# Fitting a minibinder to a HicB family antitoxin

How does one small protein cover greasy side chains, satisfy exposed backbone groups and accommodate scattered charges, all on the same surface? That is the problem posed by this target, a HicB family antitoxin from a bacterial type II toxin-antitoxin system.

Target sequence: MMQNNTFVFTGVIIKENNEFSSICIEIDVASEGLTPEEAKSNLIEAVSLYLESAIENGLPVFRPVPKNESPLMKSPDQVTEVFDIKISLDVKVHV

Starting binder, 88 residues: RRVLRRRREEEGMEEVEFFLGKRAARELLARLIKGKKIKSADMIGHVLYIDLEDGTEIAVQGNENIVMIYVKTIEPEQVEEIVEEILQ

Here is the predicted structure of the unmutated complex.
Amino acid sequence: MMQNNTFVFTGVIIKENNEFSSICIEIDVASEGLTPEEAKSNLIEAVSLYLESAIENGLPVFRPVPKNESPLMKSPDQVTEVFDIKISLDVKVHV
Amino acid sequence: RRVLRRRREEEGMEEVEFFLGKRAARELLARLIKGKKIKSADMIGHVLYIDLEDGTEIAVQGNENIVMIYVKTIEPEQVEEIVEEILQ
Repeated sequence: MMQNNTFVFTGVIIKENNEFSSICIEIDVASEGLTPEEAKSNLIEAVSLYLESAIENGLPVFRPVPKNESPLMKSPDQVTEVFDIKISLDVKVHV
Repeated sequence: RRVLRRRREEEGMEEVEFFLGKRAARELLARLIKGKKIKSADMIGHVLYIDLEDGTEIAVQGNENIVMIYVKTIEPEQVEEIVEEILQ
């Protein structure tokens, strides 16, 4: 049964030397930008493309970063923001 | 039913993922951990991780009506059979 569902993922923004890195820890998708806003915007776009591709090709949606490799555990001092990424997609559900 | 599987050649582990209603998800989780020792459990982001001492990794995220259950295991066929039995 196809159902529209909202997926909530976690975006993490990390300060680098002259730029910012971003990662979605539930699916191990990363991006970057010259500002925190750009890194965030680029990450959201990358996550959307990943999810559309995974669902279209019948691939696993979730691909978690191992918890001991997560920036939240490994380098929290460099993390400048943690935020929710909400994406609505149609998925087949078995009830 | 959507069954997703990916092979992990290095460890002989494979990944399977299910989107289930709450009742089916509850029963699957119960059967996956029955008789097993839990090595650790943690919440990171919006996902609950449960690691079993036999190397099985379970990740769970639920929302209003759907529960995503991811399982990394050396016996993906056994997990798939459990799900099929639950959904009969």

All structures here are computed, and each effect on binding is a prediction drawn from the modelled interface rather than a measurement. Every mutation is in the binder. Each mutant is built on, and compared with, the current lead, initially the starting design.

## A to L at position 25, H to N at 46, M to Y at 68

Q: Binder A25 has no steady contact, H46 touches target V8, E26 and D84, and binder M68 rests on target F62. Would you expect these mutations to push affinity up or down?

A: Neither, the prediction suggests, so the lead stays. Binder N46 and Y68 hydrogen-bond to the backbones of target V8 and F62 respectively, while the bond to target D84 and binder Q61's bond to target V8 disappear. Gains and losses may cancel.

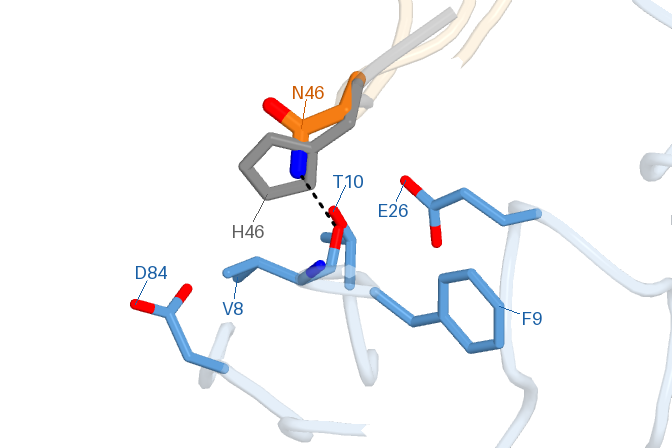
H to N at position 46 (old side chain gray, new orange), with target V8, F9, T10, E26 and D84 in blue. Each close-up shows one of several predicted models, with close polar atoms joined by dashes; some don't hold up in repeat predictions, and the text doesn't count them.

## D to N at position 42

Q: Binder D42 only grazes target K67. What affinity change is expected?

A: None to speak of. Binder N42 settles against target K67, perhaps trading charge attraction for closer contact.

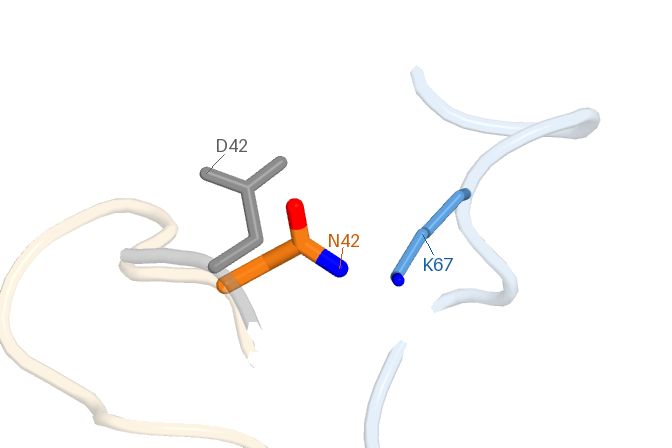
D to N at position 42, beside target K67.

## R to K at position 2, H to N at 46, M to Y at 68

Q: Binder R2 has no steady partner, H46 meets target V8, E26 and D84, and binder M68 meets target F62. Imagine changing only these three. How would affinity compare?

A: Predicted affinity is lower. The binder cannot be placed reliably, so contacts offer no explanation. The mutations at 46 and 68 are tolerated in the first mutant, suggesting that their companion matters.

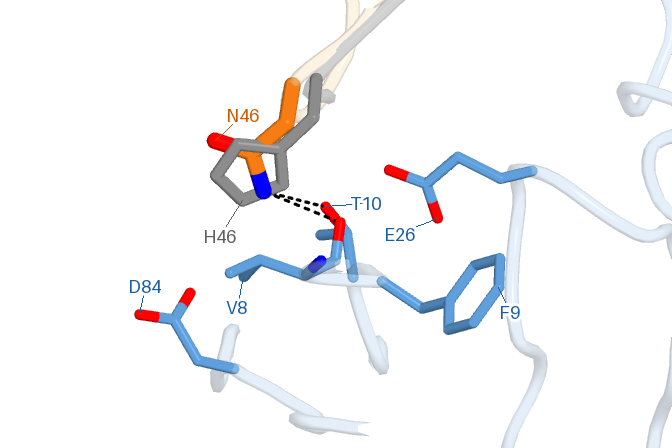
H to N at position 46, near target V8, T10, E26 and D84.

## E to D at position 17, G to A at 45, I to F at 66

Q: Binder E17 touches target P60 and V61 and hydrogen-bonds to the backbone of target V61 and F62. Binder G45 brushes target T10, I25 and E26, and binder I66 contacts target N5 and V93. Is this mutant a poorer binder than the current lead?

A: No, it is predicted to bind far better and becomes the current lead. Binder D17 keeps both backbone bonds and lies against target P60 and F62. Binder A45 rests on target T10 and I25, while binder F66 adds target F7, an aromatic partner. Each could tighten the fit, but this mutant cannot apportion credit.

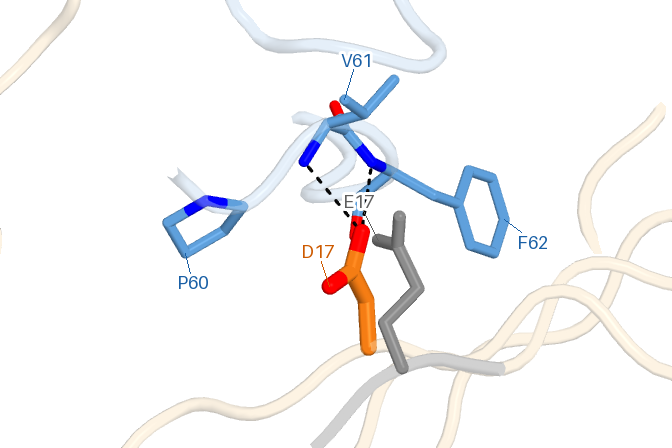
E to D at position 17, with target P60, V61 and F62.

## D to E at position 17

Q: Binder D17 holds the backbone of target V61 and F62. Which way does binding move when glutamate alone returns?

A: Sharply downward, by prediction. Binder E17 keeps those bonds, but its packing moves from target F62 to V61, and binder R5 loses target I27 and Y50. This isolates position 17: the shorter acid probably makes the same bonds while letting the chains seat better.

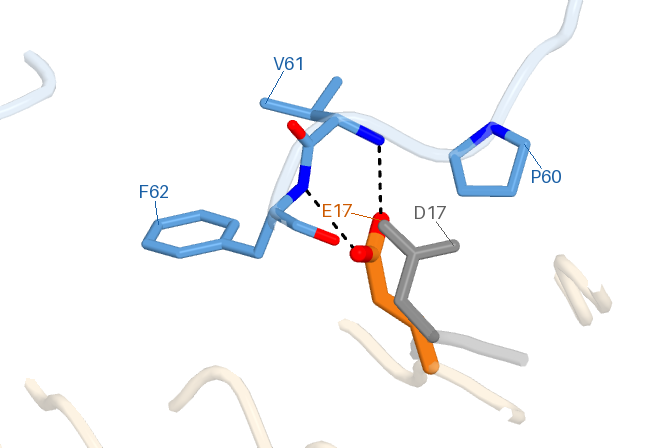
D to E at position 17, with target P60, V61 and F62.

## V to L at position 47

Q: Binder V47 sits against target E26, F62 and P64. In your view, does leucine raise or lower affinity?

A: Neither, as modelled. Binder L47 keeps these partners and adds target I25, so there seems to be spare room. Binder R5 again loses target I27 and Y50, now pairing with target D28, which suggests those lost contacts are replaceable.

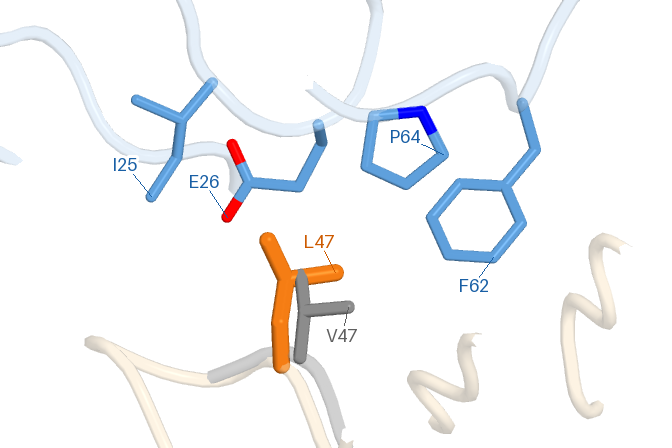
V to L at position 47, among target I25, E26, F62 and P64.

## V to A at position 3, L to I at 20, A to L at 59

Q: Binder V3 contacts target A46, binder L20 skims target V93 and H94, and binder A59 nestles against target F62 and P64. What is the expected affinity change?

A: A large predicted decrease, with a shifted pose. Binder A3 loses steady contact, I20 remains marginal, and L59 keeps only target P64. Leucine may be too bulky where alanine fits, though the other mutations could contribute.

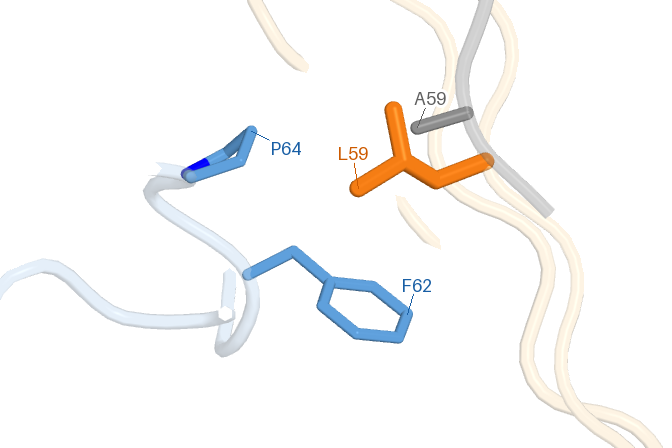
A to L at position 59, beside target F62 and P64.

## F to I at position 19, S to D at 40, G to A at 62

Q: Binder F19 touches target F7, V61, V91 and V93 and pairs backbones with target H94. Binder S40 hydrogen-bonds to target K67, and binder G62 has no steady contact. Picture the lead with just these mutations. How does affinity compare?

A: Computed affinity is roughly unchanged. Binder I19 loses the ring's packing but keeps the backbone bond, D40 forms a salt bridge with target K67, and binder A62 stays unengaged. Either the ring is dispensable or the other changes compensate.

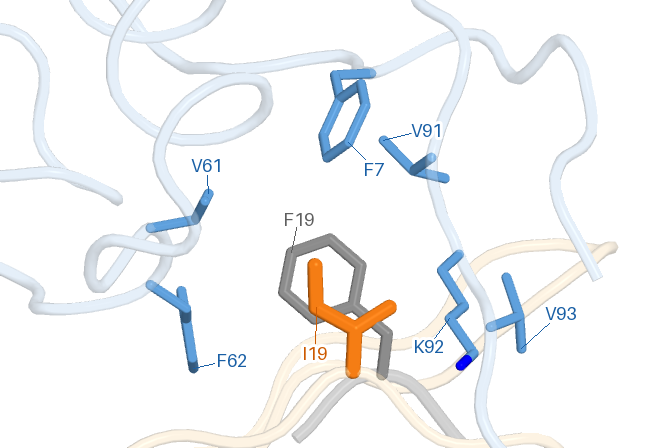
F to I at position 19, with target F7, V61, V91 and V93.

## N to Q at position 63

Q: Binder N63 scarcely reaches target T6. Does this mutant bind more poorly than the current lead?

A: No, it is predicted to bind better and becomes the current lead. Binder Q63 lies against target F7 and V8 and hydrogen-bonds to the latter's backbone. The extra methylene probably brings the amide within reach of that strand. Binder D42 also gains a salt bridge with target K67.

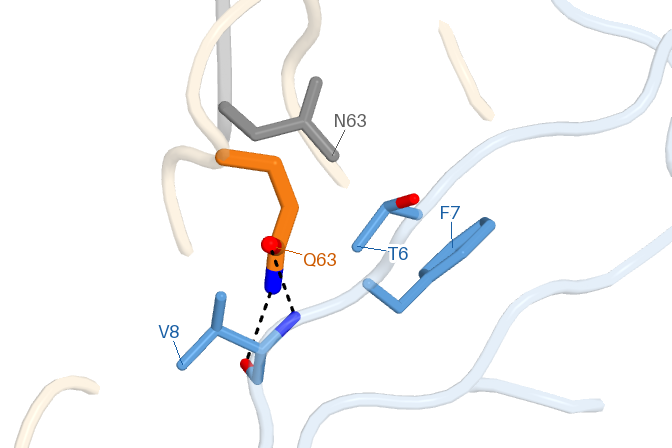
N to Q at position 63, alongside target T6, F7 and V8.

## R to W at position 5

Q: Binder R5 now touches target I23 and A30 and forms salt bridges with target D28 and E69. Give the direction of any change in binding.

A: No change is predicted. Binder W5 merely grazes target D28, so the arginine's contacts apparently contribute little net energy, as is common for exposed salt bridges.

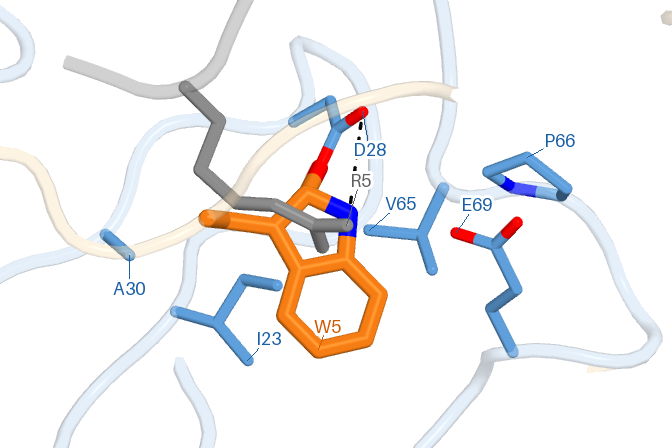
R to W at position 5, with target I23, D28, A30 and E69.

## F to W at position 19, A to L at 59, F to W at 66

Q: Binder F19 meets target F7, V61, V91, V93 and H94; binder A59 meets target F62 and P64; binder F66 meets target N5, F7 and V93. Do you think these mutations push affinity up or down?

A: Far down, in the prediction, and the pose shifts. Binder W19 retains only target F7 and V61, losing the backbone bond to target H94. Binder L59 loses target F62, and binder W66 loses target V93. The combined bulk probably prevents close seating, though no single culprit is isolated.

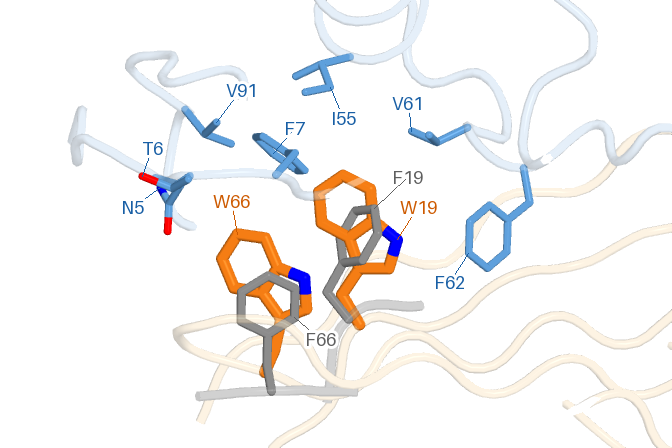
F to W at positions 19 and 66, with target N5, F7, V61, F62 and V91.

## R to H at position 2

Q: Binder R2 now rests on target E45 and A46, forming a salt bridge with the glutamate. What affinity change do you expect?

A: Essentially none is predicted. Binder H2 keeps both partners, hydrogen-bonds to target E45 and adds target N42. A hydrogen bond seems an adequate substitute here.

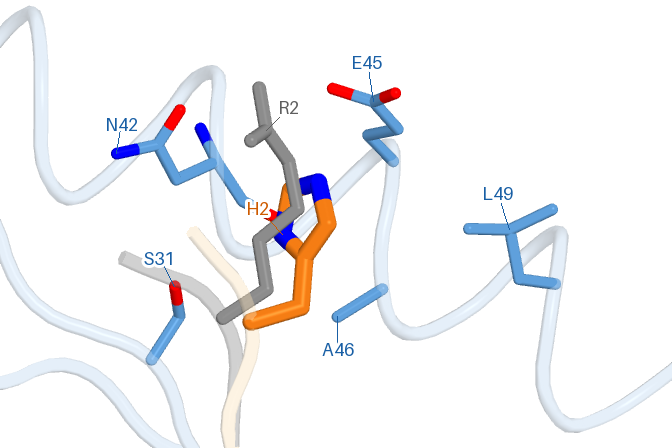
R to H at position 2, near target N42, E45 and A46.

## D to E at position 51

Q: Binder D51 forms a salt bridge with target K67. Suppose only this acid is lengthened. How would affinity compare?

A: Modelled affinity is comparable, although binder E51 and D42 both lose target K67. Those charge pairs appear dispensable, perhaps because water competes well for them.

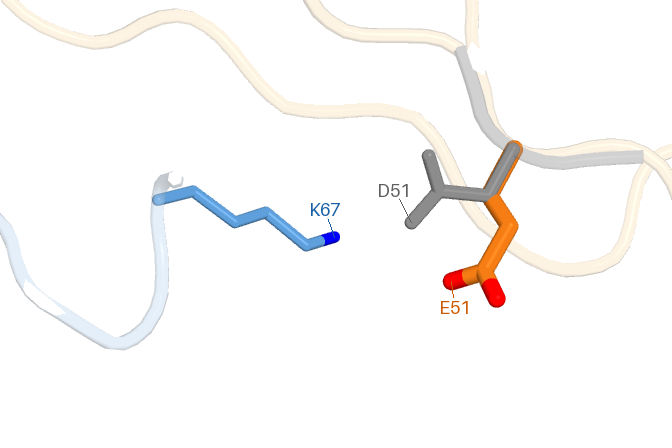
D to E at position 51, beside target K67.

## R to Q at position 1, R to Y at 7, V to K at 60

Q: Binder R1 engages target S31 and E32; binder R7 engages target D28, R63, P64 and P66; binder V60 brushes target F62. Is this mutant a poorer binder than the current lead?

A: No, it is predicted to be equivalent. Binder Q1 only skims target L49, binder Y7 has no steady partner, and binder K60 still brushes target F62. New contacts from binder R5 and R8 suggest that the loop rearranges to compensate.

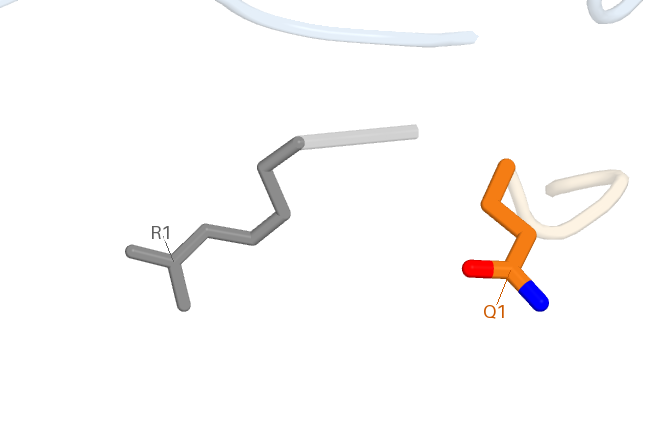
R to Q at position 1, with the old binder laid onto the new pose and no target residue close enough to draw.

## F to I at position 19, Q to N at 63, M to Y at 68

Q: Binder F19 touches target F7, V61, V91 and V93 and bonds to target H94. Binder Q63 bonds to target V8, and binder M68 contacts target F7, F9 and F62. In which direction, if any, does binding change?

A: Steeply downward, as computed. Binder I19 touches only target F62, binder N63 bonds to target N5 and T6 instead, and binder Y68 loses target F9 while bonding to target N5. Isoleucine at 19 and tyrosine at 68 each appear in earlier neutral mutants, while asparagine at 63 ranks below glutamate. Losing the backbone bonds to target V8 and H94 together may explain the drop's size.

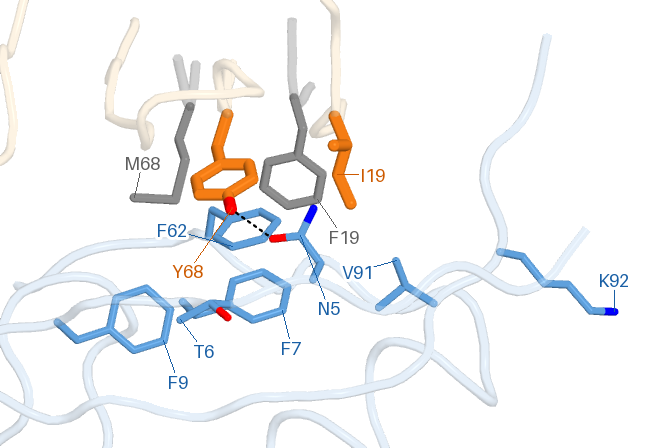
F to I at position 19 and M to Y at 68, with target N5, F7, F9, F62 and V91.

## R to F at position 2, D to Q at 17, A to L at 59

Q: Binder R2 contacts target E45 and A46; binder D17 contacts target P60, V61 and F62; binder A59 contacts target F62 and P64. What is your call: affinity up or down?

A: Predicted affinity goes down. Binder F2 trades target E45 for V29, binder Q17 keeps the backbone bonds, and binder L59 keeps both partners, but binder Y49 and Y70 lose target P64. Glutamine shares glutamate's length and contacts at 17 and may share its drawback; leucine may also crowd its neighbours. Neither effect is isolated.

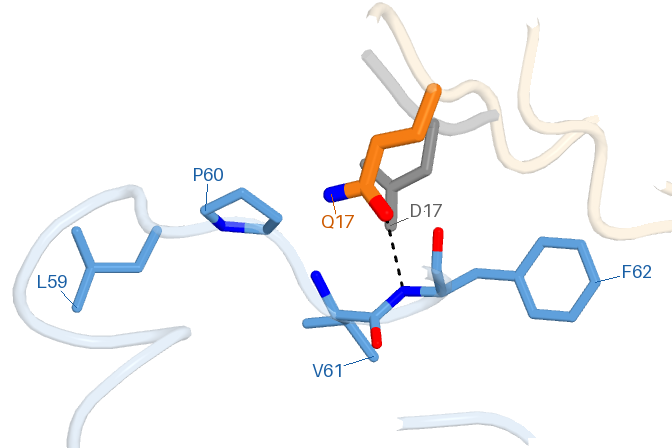
D to Q at position 17, with target L59, P60, V61 and F62.

## Q to L at position 61

Q: Binder Q61 hydrogen-bonds to target E26 and the backbone of target V8, and touches target F62. What is the expected change in affinity?

A: Nothing appreciable is predicted. Binder L61 lies against target F9, E26 and F62, so hydrophobic contact plausibly replaces the lost hydrogen bonds.

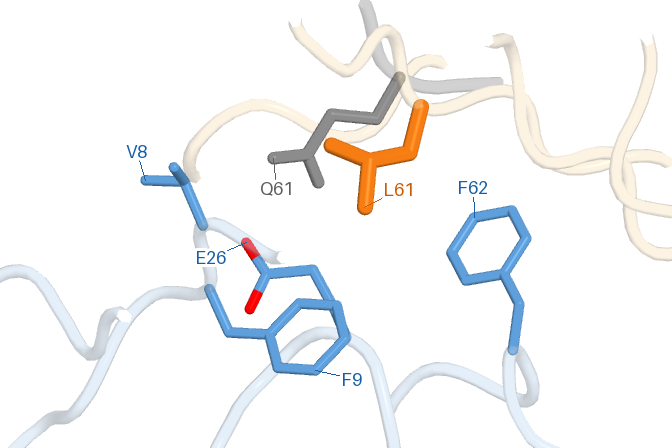
Q to L at position 61, among target V8, F9, E26 and F62.

## What this target wants from a binder

The best design carries E to D at position 17, G to A at 45, N to Q at 63 and I to F at 66. It is predicted to bind far better than the start, with a confidently modelled interface.

Final sequence: RRVLRRRREEEGMEEVDFFLGKRAARELLARLIKGKKIKSADMIAHVLYIDLEDGTEIAVQGQENFVMIYVKTIEPEQVEEIVEEILQ

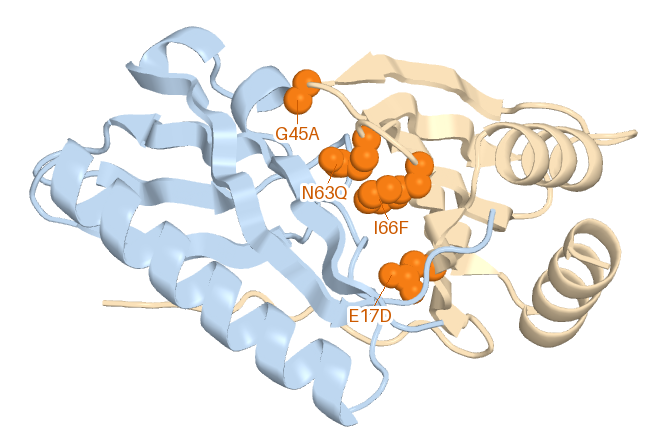
The final complex, with the target pale blue, the binder pale orange and side chains that differ from the start as orange spheres.

The predictions most clearly favor polar side chains of suitable length to meet the target's backbone: aspartate at binder position 17, facing target V61 and F62, and glutamine at binder position 63, reaching target V8. Single mutations support both.

They also favor snug hydrophobic coverage. Binder F19, F66 and M68 surround target F7, while binder V47, A59 and Y70 cover target F62 and P64. Binder A45 and F66 belong to the favored design, though their separate contributions are unknown. The backbone bond from binder position 19 to target H94 looks worth preserving.

The predictions disfavor a longer side chain at binder position 17. They also warn against leucine at 59 and paired tryptophans at 19 and 66, though these appear only alongside other mutations. Leucine at 47 or 61 is tolerated, and the salt bridges tested at the binder's N-terminal loop and around target K67 appear negotiable.